# Fitting a helical minibinder to a surface of mixed chemistry

A site that mixes hydrocarbon side chains with charged ones poses two problems at once: a binder must cover the nonpolar surface while leaving nearby charges a partner or access to water. The morphology and auto-aggregation control protein of Enterobacterales presented such a site to a 79-residue minibinder.

Target sequence: MDIKQLIYLCNLERERHFGRAAEASFVSQPTLSMRLKNLEKELGVSLINRGNHFGGFTAEGERVLGVGA

Starting binder: EEEEEEEEEIEEAIRRAKRSIPKAGPDIFRRIPPSESPGKISEETWSIIDEAVEQVSSKKEKIAIKLAFLLILKKREKQ

Predicted complex (target, then binder):
């Protein structure tokens, strides 16, 4: 686990948009998406629902972030 | 400059999590079966994780501890 991966995850949770999260993280959107995907691979757990756009967090992602309803 | 403050807070939370989990982990991990894996984490396991971070006031530190916990469970799965 890398500090940058945590920063990117937190920024994505706040921005709820890949492009804005990438801007807040000072990286490109492909870089942000790749680093979060690498985090998920390290954990063996999917945290983010992905598509062409931000699709929300998985149940596991919500438990990690302390969000959801 | 604002990002430096937030980044340092997150970095500190990761360092605290890494220092705390190995030392506090034996008691916590005794509650979790060795067969538990990150891909199928039971509600009982989530309750143990939630208890472990309950005393922590920082949301970022809670997230760091939970992620570190999941990495440890993944490592146990591989043996």
């Amino acid at each position: 686990m890398d500090i940058k991966q945590l920063i990117y995850l937190c920024n994505l949770e706040r921005e709820r948009h890949f492009g804005r999260a990438a801007e807040a993280s000072f990286v490109s959107q492909p870089t942000l998406s790749m680093r979060l995907k690498n985090l998920e691979k390290e954990l063996g757990v999917s945290l983010i629902n992905r598509g062409n756009h931000f699709g929300g967090f998985t149940a596991e992602g919500e438990r990690v972030l302390g969000v959801g309803a | 400059e604002e990002e430096e403050e937030e980044e340092e807070e997150i970095e500190e939370a990761i360092r605290r999590a890494k220092r705390s989990i190995p030392k506090a982990g034996p008691d916590i991990f005794r509650r979790i079966p060795p067969s538990e894996s990150p891909g199928k984490i039971s509600e009982e396991t989530w309750s143990i994780i939630d208890e472990a971070v309950e005393q922590v006031s920082s949301k970022k530190e809670k997230i760091a501890i939970k992620l570190a916990f999941l990495l440890i469970l993944k490592k146990r799965e591989k043996q």

Nothing was measured in a laboratory; every structure and every effect was a computed prediction. Each design added mutations to the running best, initially the starting binder, and only improvements were carried forward.

## Design 1

The binder received serine in place of Glu2 and methionine in place of Phe29. Neither original residue had a lasting contact with the target. The pair was predicted to make binding stronger and was kept. The new residues made no lasting contact either, leaving the gain unexplained.

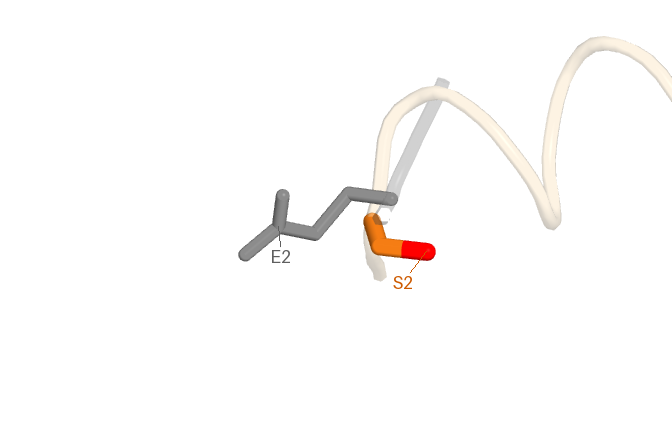
Serine (orange) in place of Glu2 (gray), with no target residue (blue in close-ups) near enough to draw. Here and below, any dashes link polar atoms that lie close in one sampled model; the description keeps to bonds found in a majority of the models.

## Design 2

Glutamine went in place of both Glu6 and Lys60, methionine in place of Ile14, and serine in place of Gly39. Glu6 had paired with target Arg14, and Ile14 had rested on target Ile3 and Leu6; the others made glancing contacts.

In the prediction, these mutations seemed to help binding, and they were retained. Gln6 hydrogen-bonded to target Arg14, while Met14 also reached target Met1. A neutral residue at 6 or wider nonpolar coverage may have contributed.

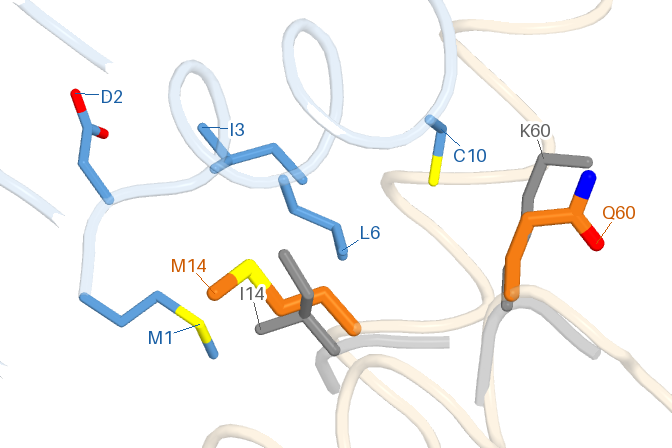
Methionine in place of Ile14 and glutamine in place of Lys60, with target Met1, Ile3, Leu6 and Cys10.

## Design 3

Leucine was put in place of Lys59, which had formed a salt bridge with target Glu13, and arginine in place of Lys66, which had touched target Val64 and hydrogen-bonded to the target backbone at Arg63.

The model indicated impaired binding, so the running best stood. Leu59 lost the bridge, and Arg66 brought its positive charge near target Arg63, suggesting repulsion.

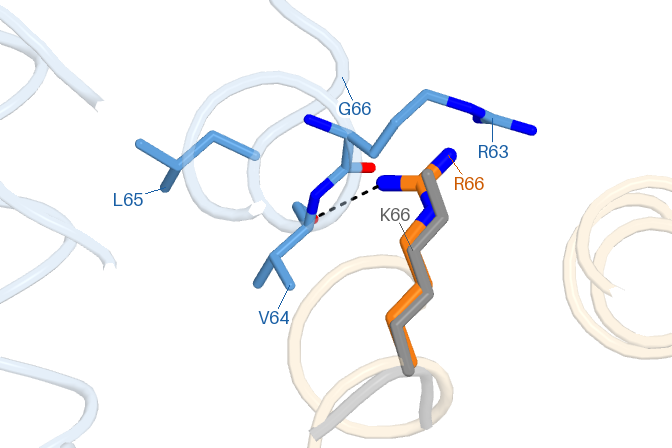
Arginine in place of Lys66, with target Arg63, Val64, Leu65 and Gly66.

## Design 4

This design had alanine in place of Glu3, which had lain against target Ala24 and Phe26, and glutamine in place of Lys74, which had met target Leu43 and Gly44.

The mutations made little difference to predicted binding and were dropped. Ala3 lost its contacts and Gln74 kept only target Leu43, so the missing interactions were probably minor.

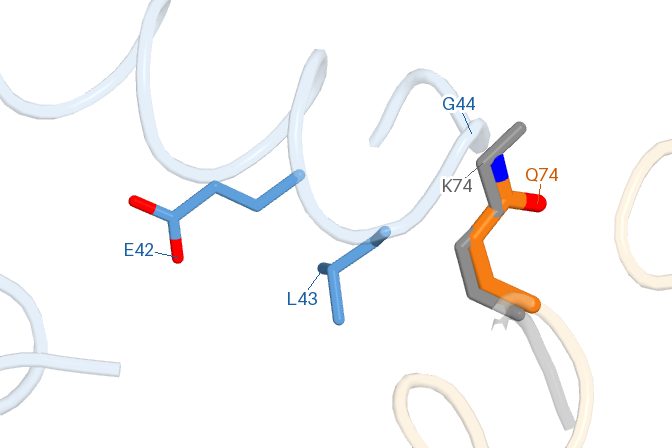
Glutamine in place of Lys74, with target Glu42, Leu43 and Gly44.

## Design 5

Leucine went in place of Gln6, the hydrogen-bond partner of target Arg14, and glutamine in place of Lys78, which had no regular partner.

The pair seemed not to matter for computed binding and was set aside. Leu6 only brushed target Asn11 and Arg14, while binder Ile10 gained contact with target Ile3. The hydrogen bond appeared dispensable.

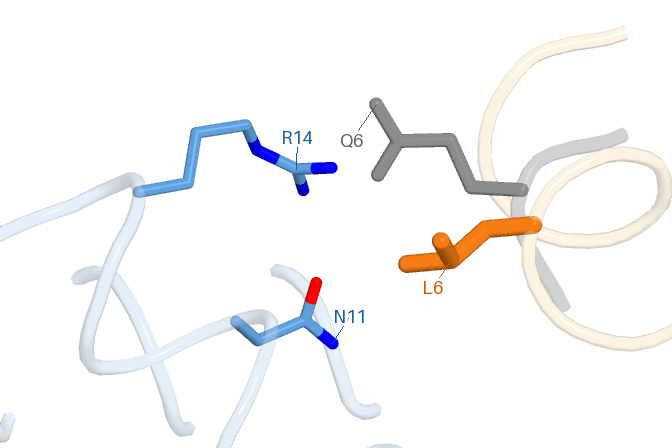
Leucine in place of Gln6, with target Asn11 and Arg14.

## Design 6

Arginine was put in place of both Glu11, which had touched target Ile3, and Lys74, which had touched target Leu43 and Gly44.

Modelled binding improved, giving a new running best. Both arginines preserved those contacts, and binder Pro38 gained one with target Val45. Since Arg11 also approached the like charge of target Lys4, the contacts offered no clear explanation.

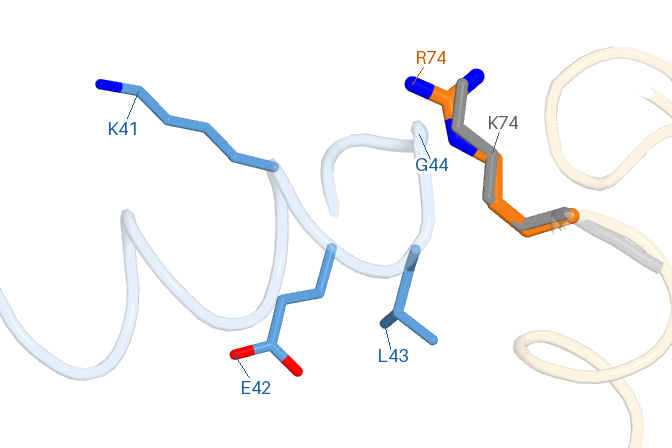
Arginine in place of Lys74, with target Lys41, Glu42, Leu43 and Gly44.

## Design 7

The binder received leucine in place of Asp50, a salt-bridge partner of target Arg63, and lysine in place of Ala64, which had grazed target Met1 and Leu6.

These mutations were predicted to make binding much weaker and were discarded. Leu50 could not pair with the arginine, and Lys64 lay against target Leu6. Losing a charge pair and setting a charge beside hydrocarbon were both plausible costs.

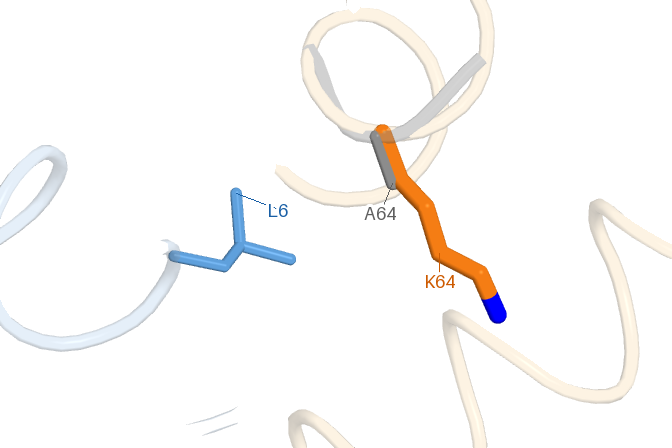
Lysine in place of Ala64, with target Leu6.

## Design 8

Alanine went in place of Ile10, which had covered target Leu6, Ile7 and Cys10, and valine in place of Ile63, which had covered target Leu6, Val64 and Leu65.

The pair seemed to help predicted binding and was carried forward. Ala10 kept only target Ile7, and Val63 met target Leu6, Cys10 and Leu65. Binder Glu3 now paired with target Lys4, and binder Gln6 bonded to the target backbone at Ala24. Smaller side chains may have let the helices settle differently.

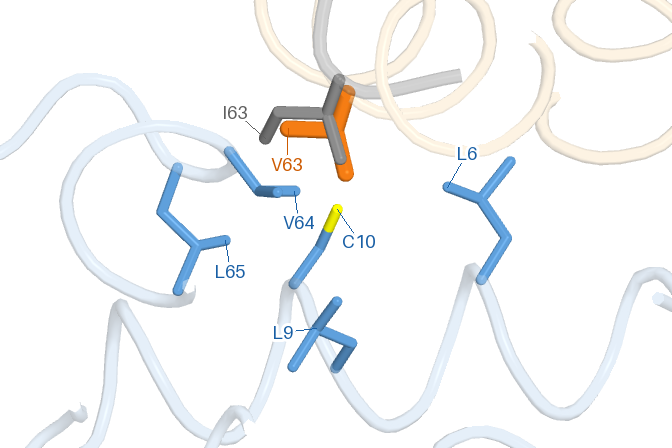
Valine in place of Ile63, with target Leu6, Leu9, Cys10, Val64 and Leu65.

## Design 9

This design had aspartate in place of Glu3 and glutamate in place of Gln6. Glu3 had engaged target Lys4 and Phe26, and Gln6 target Ile7, Ala24 and Phe26.

The model indicated greatly impaired binding, and neither mutation was kept. The shorter Asp3 lost the salt bridge. Glu6 bonded to target Asn11 but lost the backbone hydrogen bond; its charge may have been poorly accommodated.

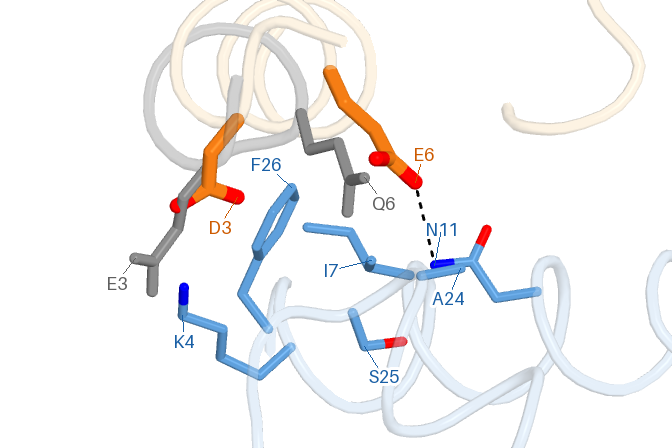
Glutamate in place of Gln6 and aspartate in place of Glu3, with target Lys4, Ile7, Asn11, Ala24 and Phe26.

## Design 10

Aspartate went in place of both Glu3 and Glu7, arginine in place of Gln6, and methionine in place of Arg11. Both glutamates had paired with target Lys4, Gln6 had bonded to target Ala24, and Arg11 had touched target Ile3.

Together they made predicted binding far weaker and were rejected. Asp7 kept its salt bridge and Met11 its contact, but Asp3 lost its bridge. Arg6 stood near target Arg14, a possible source of repulsion.

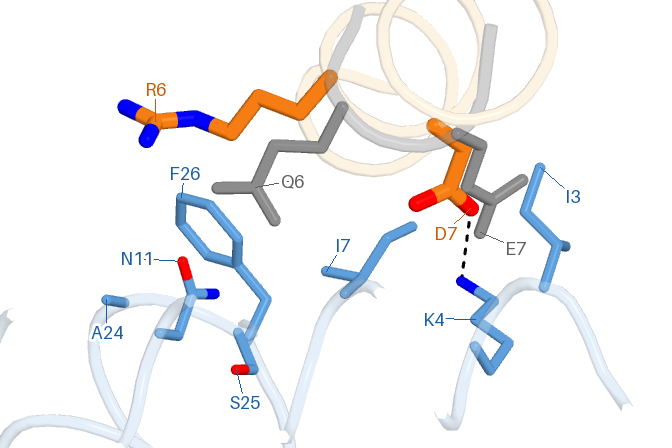
Arginine in place of Gln6 and aspartate in place of Glu7, with target Ile3, Lys4, Ile7, Asn11 and Phe26.

## Design 11

Methionine was put in place of both Glu1 and Leu67, glutamate in place of Ser2, and valine in place of Ala10. Glu1 and Ser2 had skimmed target Phe26, Ala10 had touched target Ile7, and Leu67 had sat among target Met1, Leu9, Leu39 and Val64.

The set seemed to hurt computed binding badly and was dropped. Met67 exchanged target Leu9 and Val64 for Leu6 and Leu43. Val10 added target Ile3 and Leu6, but binder Gln6 lost its backbone bond, suggesting that the new shapes shifted the fit.

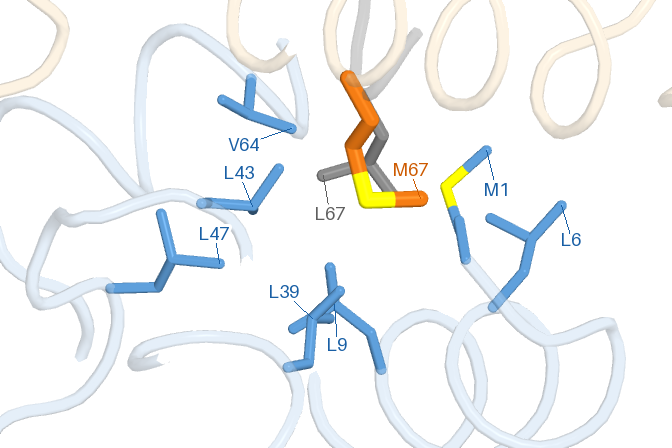
Methionine in place of Leu67, with target Met1, Leu6, Leu9, Leu39, Leu43 and Val64.

## Design 12

Alanine went in place of Ile41, which had no persistent contact, and phenylalanine in place of Lys59, which had paired with target Glu13 and bonded to the target backbone at Leu65.

Modelled binding was essentially unaltered, and the running best stood. Phe59 lay against target Cys10, Glu13 and Leu65, perhaps compensating for the lost polar interactions.

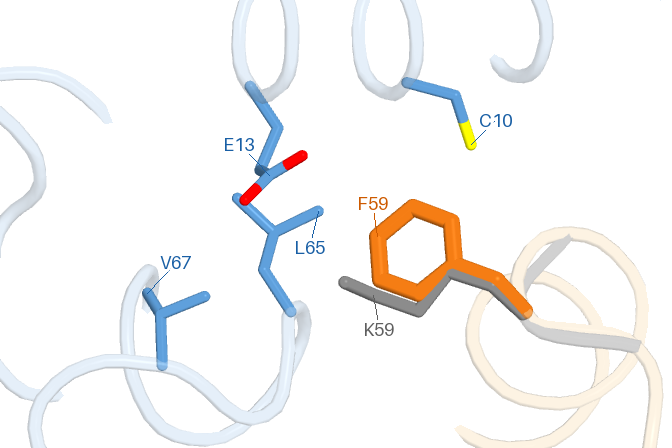
Phenylalanine in place of Lys59, with target Cys10, Glu13, Leu65 and Val67.

## Design 13

The binder received isoleucine in place of Glu7, which had met target Ile3 and Lys4, and arginine in place of Leu70, which had lightly touched target Leu43, Val45 and Val64.

The pair was predicted to make binding much weaker and was discarded. Both new residues made only faint contact, and target Lys4 lost its bridges to binder positions 3 and 7. That loss, or the charge of Arg70 among largely nonpolar neighbors, could have been responsible.

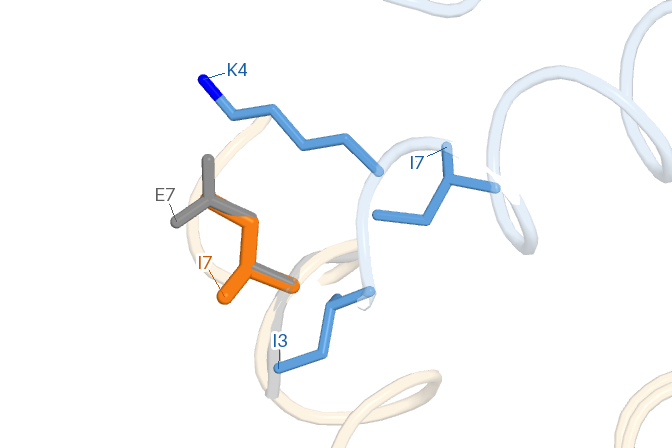
Isoleucine in place of Glu7, with target Ile3, Lys4 and Ile7.

## Design 14

This design had arginine in place of Ser20, alanine in place of Gly25, aspartate in place of Glu43, and asparagine in place of Ser58. Only Glu43 had a consistent partner, target Arg63.

The mutations seemed to help predicted binding and were kept. Asp43 preserved the salt bridge, and binder Trp46 gained contact with target Val64. The other new residues stayed off the interface, although alanine may have steadied the first helix better than flexible glycine.

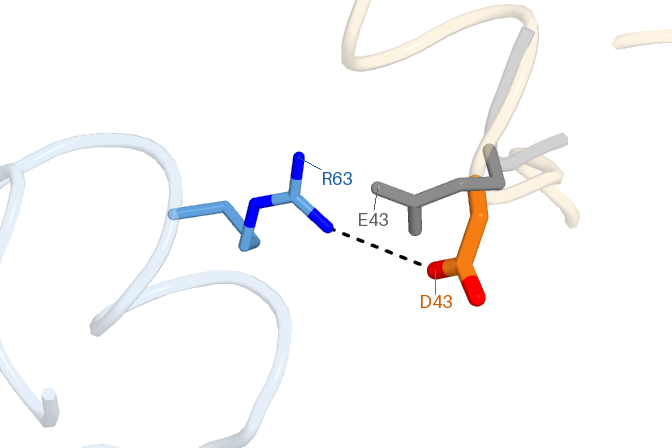
Aspartate in place of Glu43, with target Arg63.

## Design 15

Glutamate went in place of Ala10, which had rested on target Ile7, and lysine in place of Arg74, which had rested on target Leu43 and Gly44.

The model indicated severely impaired binding, and both were rejected. Those contacts persisted, but binder Gln6 lost its hold on target Ile7 and Ala24. A larger, charged residue at 10 probably suited its nonpolar neighbor poorly.

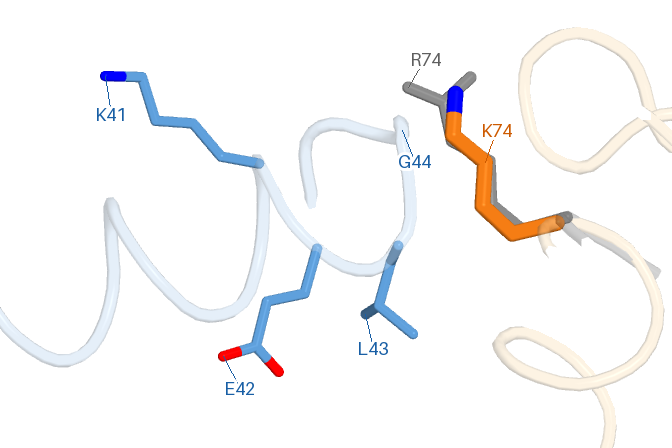
Lysine in place of Arg74, with target Lys41, Glu42, Leu43 and Gly44.

## Design 16

Isoleucine was put in place of both Ala10, beside target Ile7, and Met14, which had spanned target Met1, Asp2, Ile3 and Leu6.

This made predicted binding weaker, so the running best stood. Ile10 touched more of the target, but Ile14 lost target Met1 and Asp2, and binder Gln60 lost target Leu6 and Cys10. The branched side chains may have hindered packing nearby.

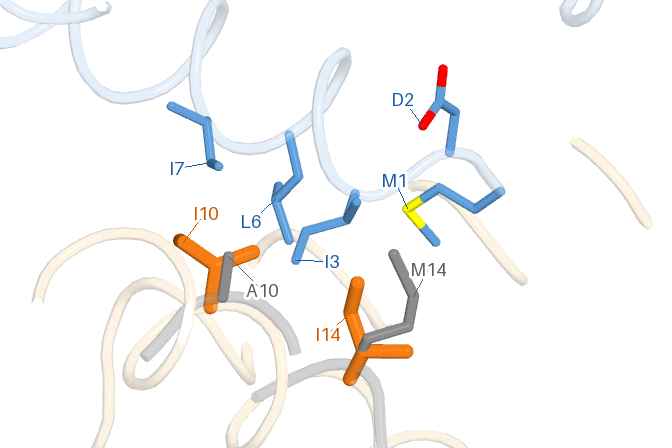
Isoleucine in place of Met14 and Ala10, with target Met1, Asp2, Ile3, Leu6 and Ile7.

## Design 17

Tyrosine went in place of Glu3, the partner of target Lys4 and Phe26, and phenylalanine in place of Leu71, which had touched target Glu42 and Leu43.

The pair seemed to matter little for modelled binding and was not retained. Tyr3 hydrogen-bonded to target Lys4. Phe71 added target Met1 and Leu39 while binder Leu67 lost target Leu9 and Leu39, so gains and losses may have cancelled.

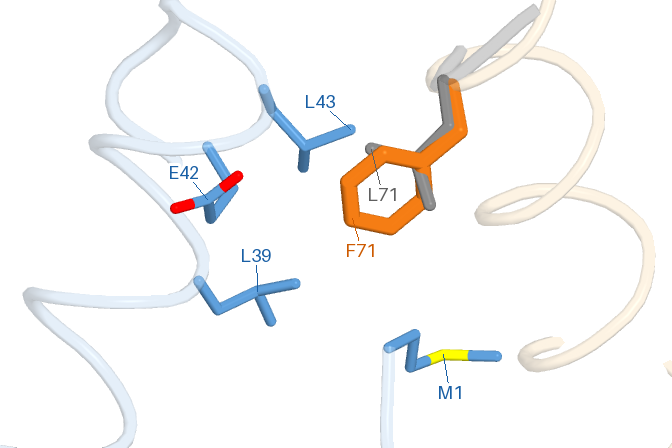
Phenylalanine in place of Leu71, with target Met1, Leu39, Glu42 and Leu43.

## Design 18

The binder received methionine in place of Glu1, glutamate in place of Gln6, aspartate in place of Gln60, and lysine in place of Arg74. Their respective target contacts had been Phe26, faintly; Ile7, Asn11 and Ala24; Leu6 and Cys10; and Leu43 and Gly44.

Computed binding was greatly impaired, and the set was dropped. Glu6 again lacked the backbone bond, while Asp60 traded nonpolar packing for a bridge to target Arg14. The cost of stripping water from the new acids may have outweighed that bridge.

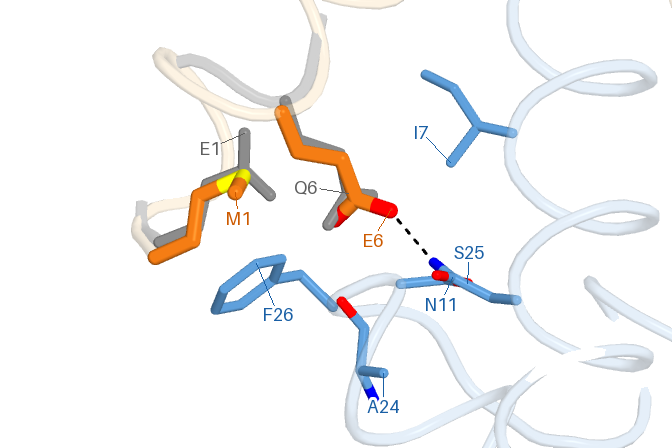
Glutamate in place of Gln6 and methionine in place of Glu1, with target Ile7, Asn11, Ala24 and Phe26.

## Design 19

Methionine again went in place of Glu1, which had grazed target Phe26, now with valine in place of Gln6, the partner of target Ile7, Asn11 and Ala24.

The mutations left predicted binding about the same and were not kept. Met1 still only grazed the target, while Val6 lay against target Ile7 and Phe26 without hydrogen bonds. Neutrality therefore appeared more important here than hydrogen bonding.

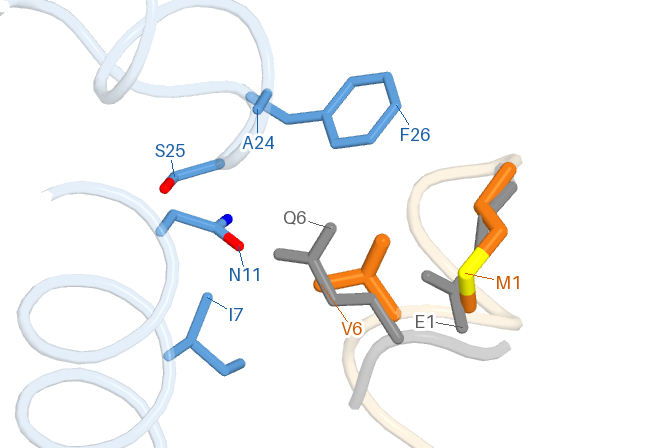
Valine in place of Gln6 and methionine in place of Glu1, with target Ile7, Asn11, Ala24 and Phe26.

## What the target wants from a binder

The overall best was design 14, which also carried the mutations of designs 1, 2, 6 and 8. Its predicted binding was far better than that of the starting binder, and its interface was modelled with confidence.

Final binder: ESEEEQEEEAREAMRRAKRRIPKAAPDIMRRIPPSESPSKISDETWSIIDEAVEQVSNKQEKVAIKLAFLLILRKREKQ

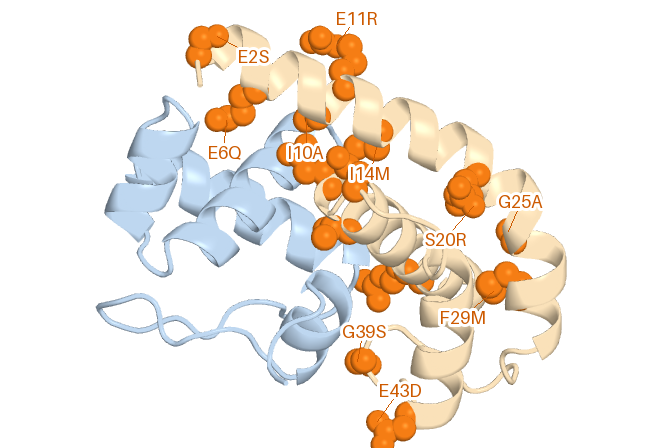
The final complex, with the target pale blue, the binder pale orange, and side chains that differ from the start as orange spheres.

The predictions favored a nonpolar center with modest side chains: alanine at binder position 10 against target Ile7, and methionine at 14, valine at 63 and alanine at 64 around target Leu6. Binder Trp46 and Leu67 covered target Val64, while binder Leu70, Leu71 and Arg74 covered target Leu43.

Around this center, they favored complementary charges: binder Glu3 and Glu7 for target Lys4, and binder Asp43 and Asp50 for target Arg63. Binder Lys59 paired with target Glu13, although designs with phenylalanine at 59 or tyrosine at 3 fared similarly. Uncharged residues were preferred at 60 and at 6, where glutamine, leucine and valine all served.

The predictions argued against charge at binder positions 6, 60, 64 and 70, bulk at 10, arginine at 66, and removal of the acids at 7 and 50. Because mutations always came in groups, each of these preferences remained an inference.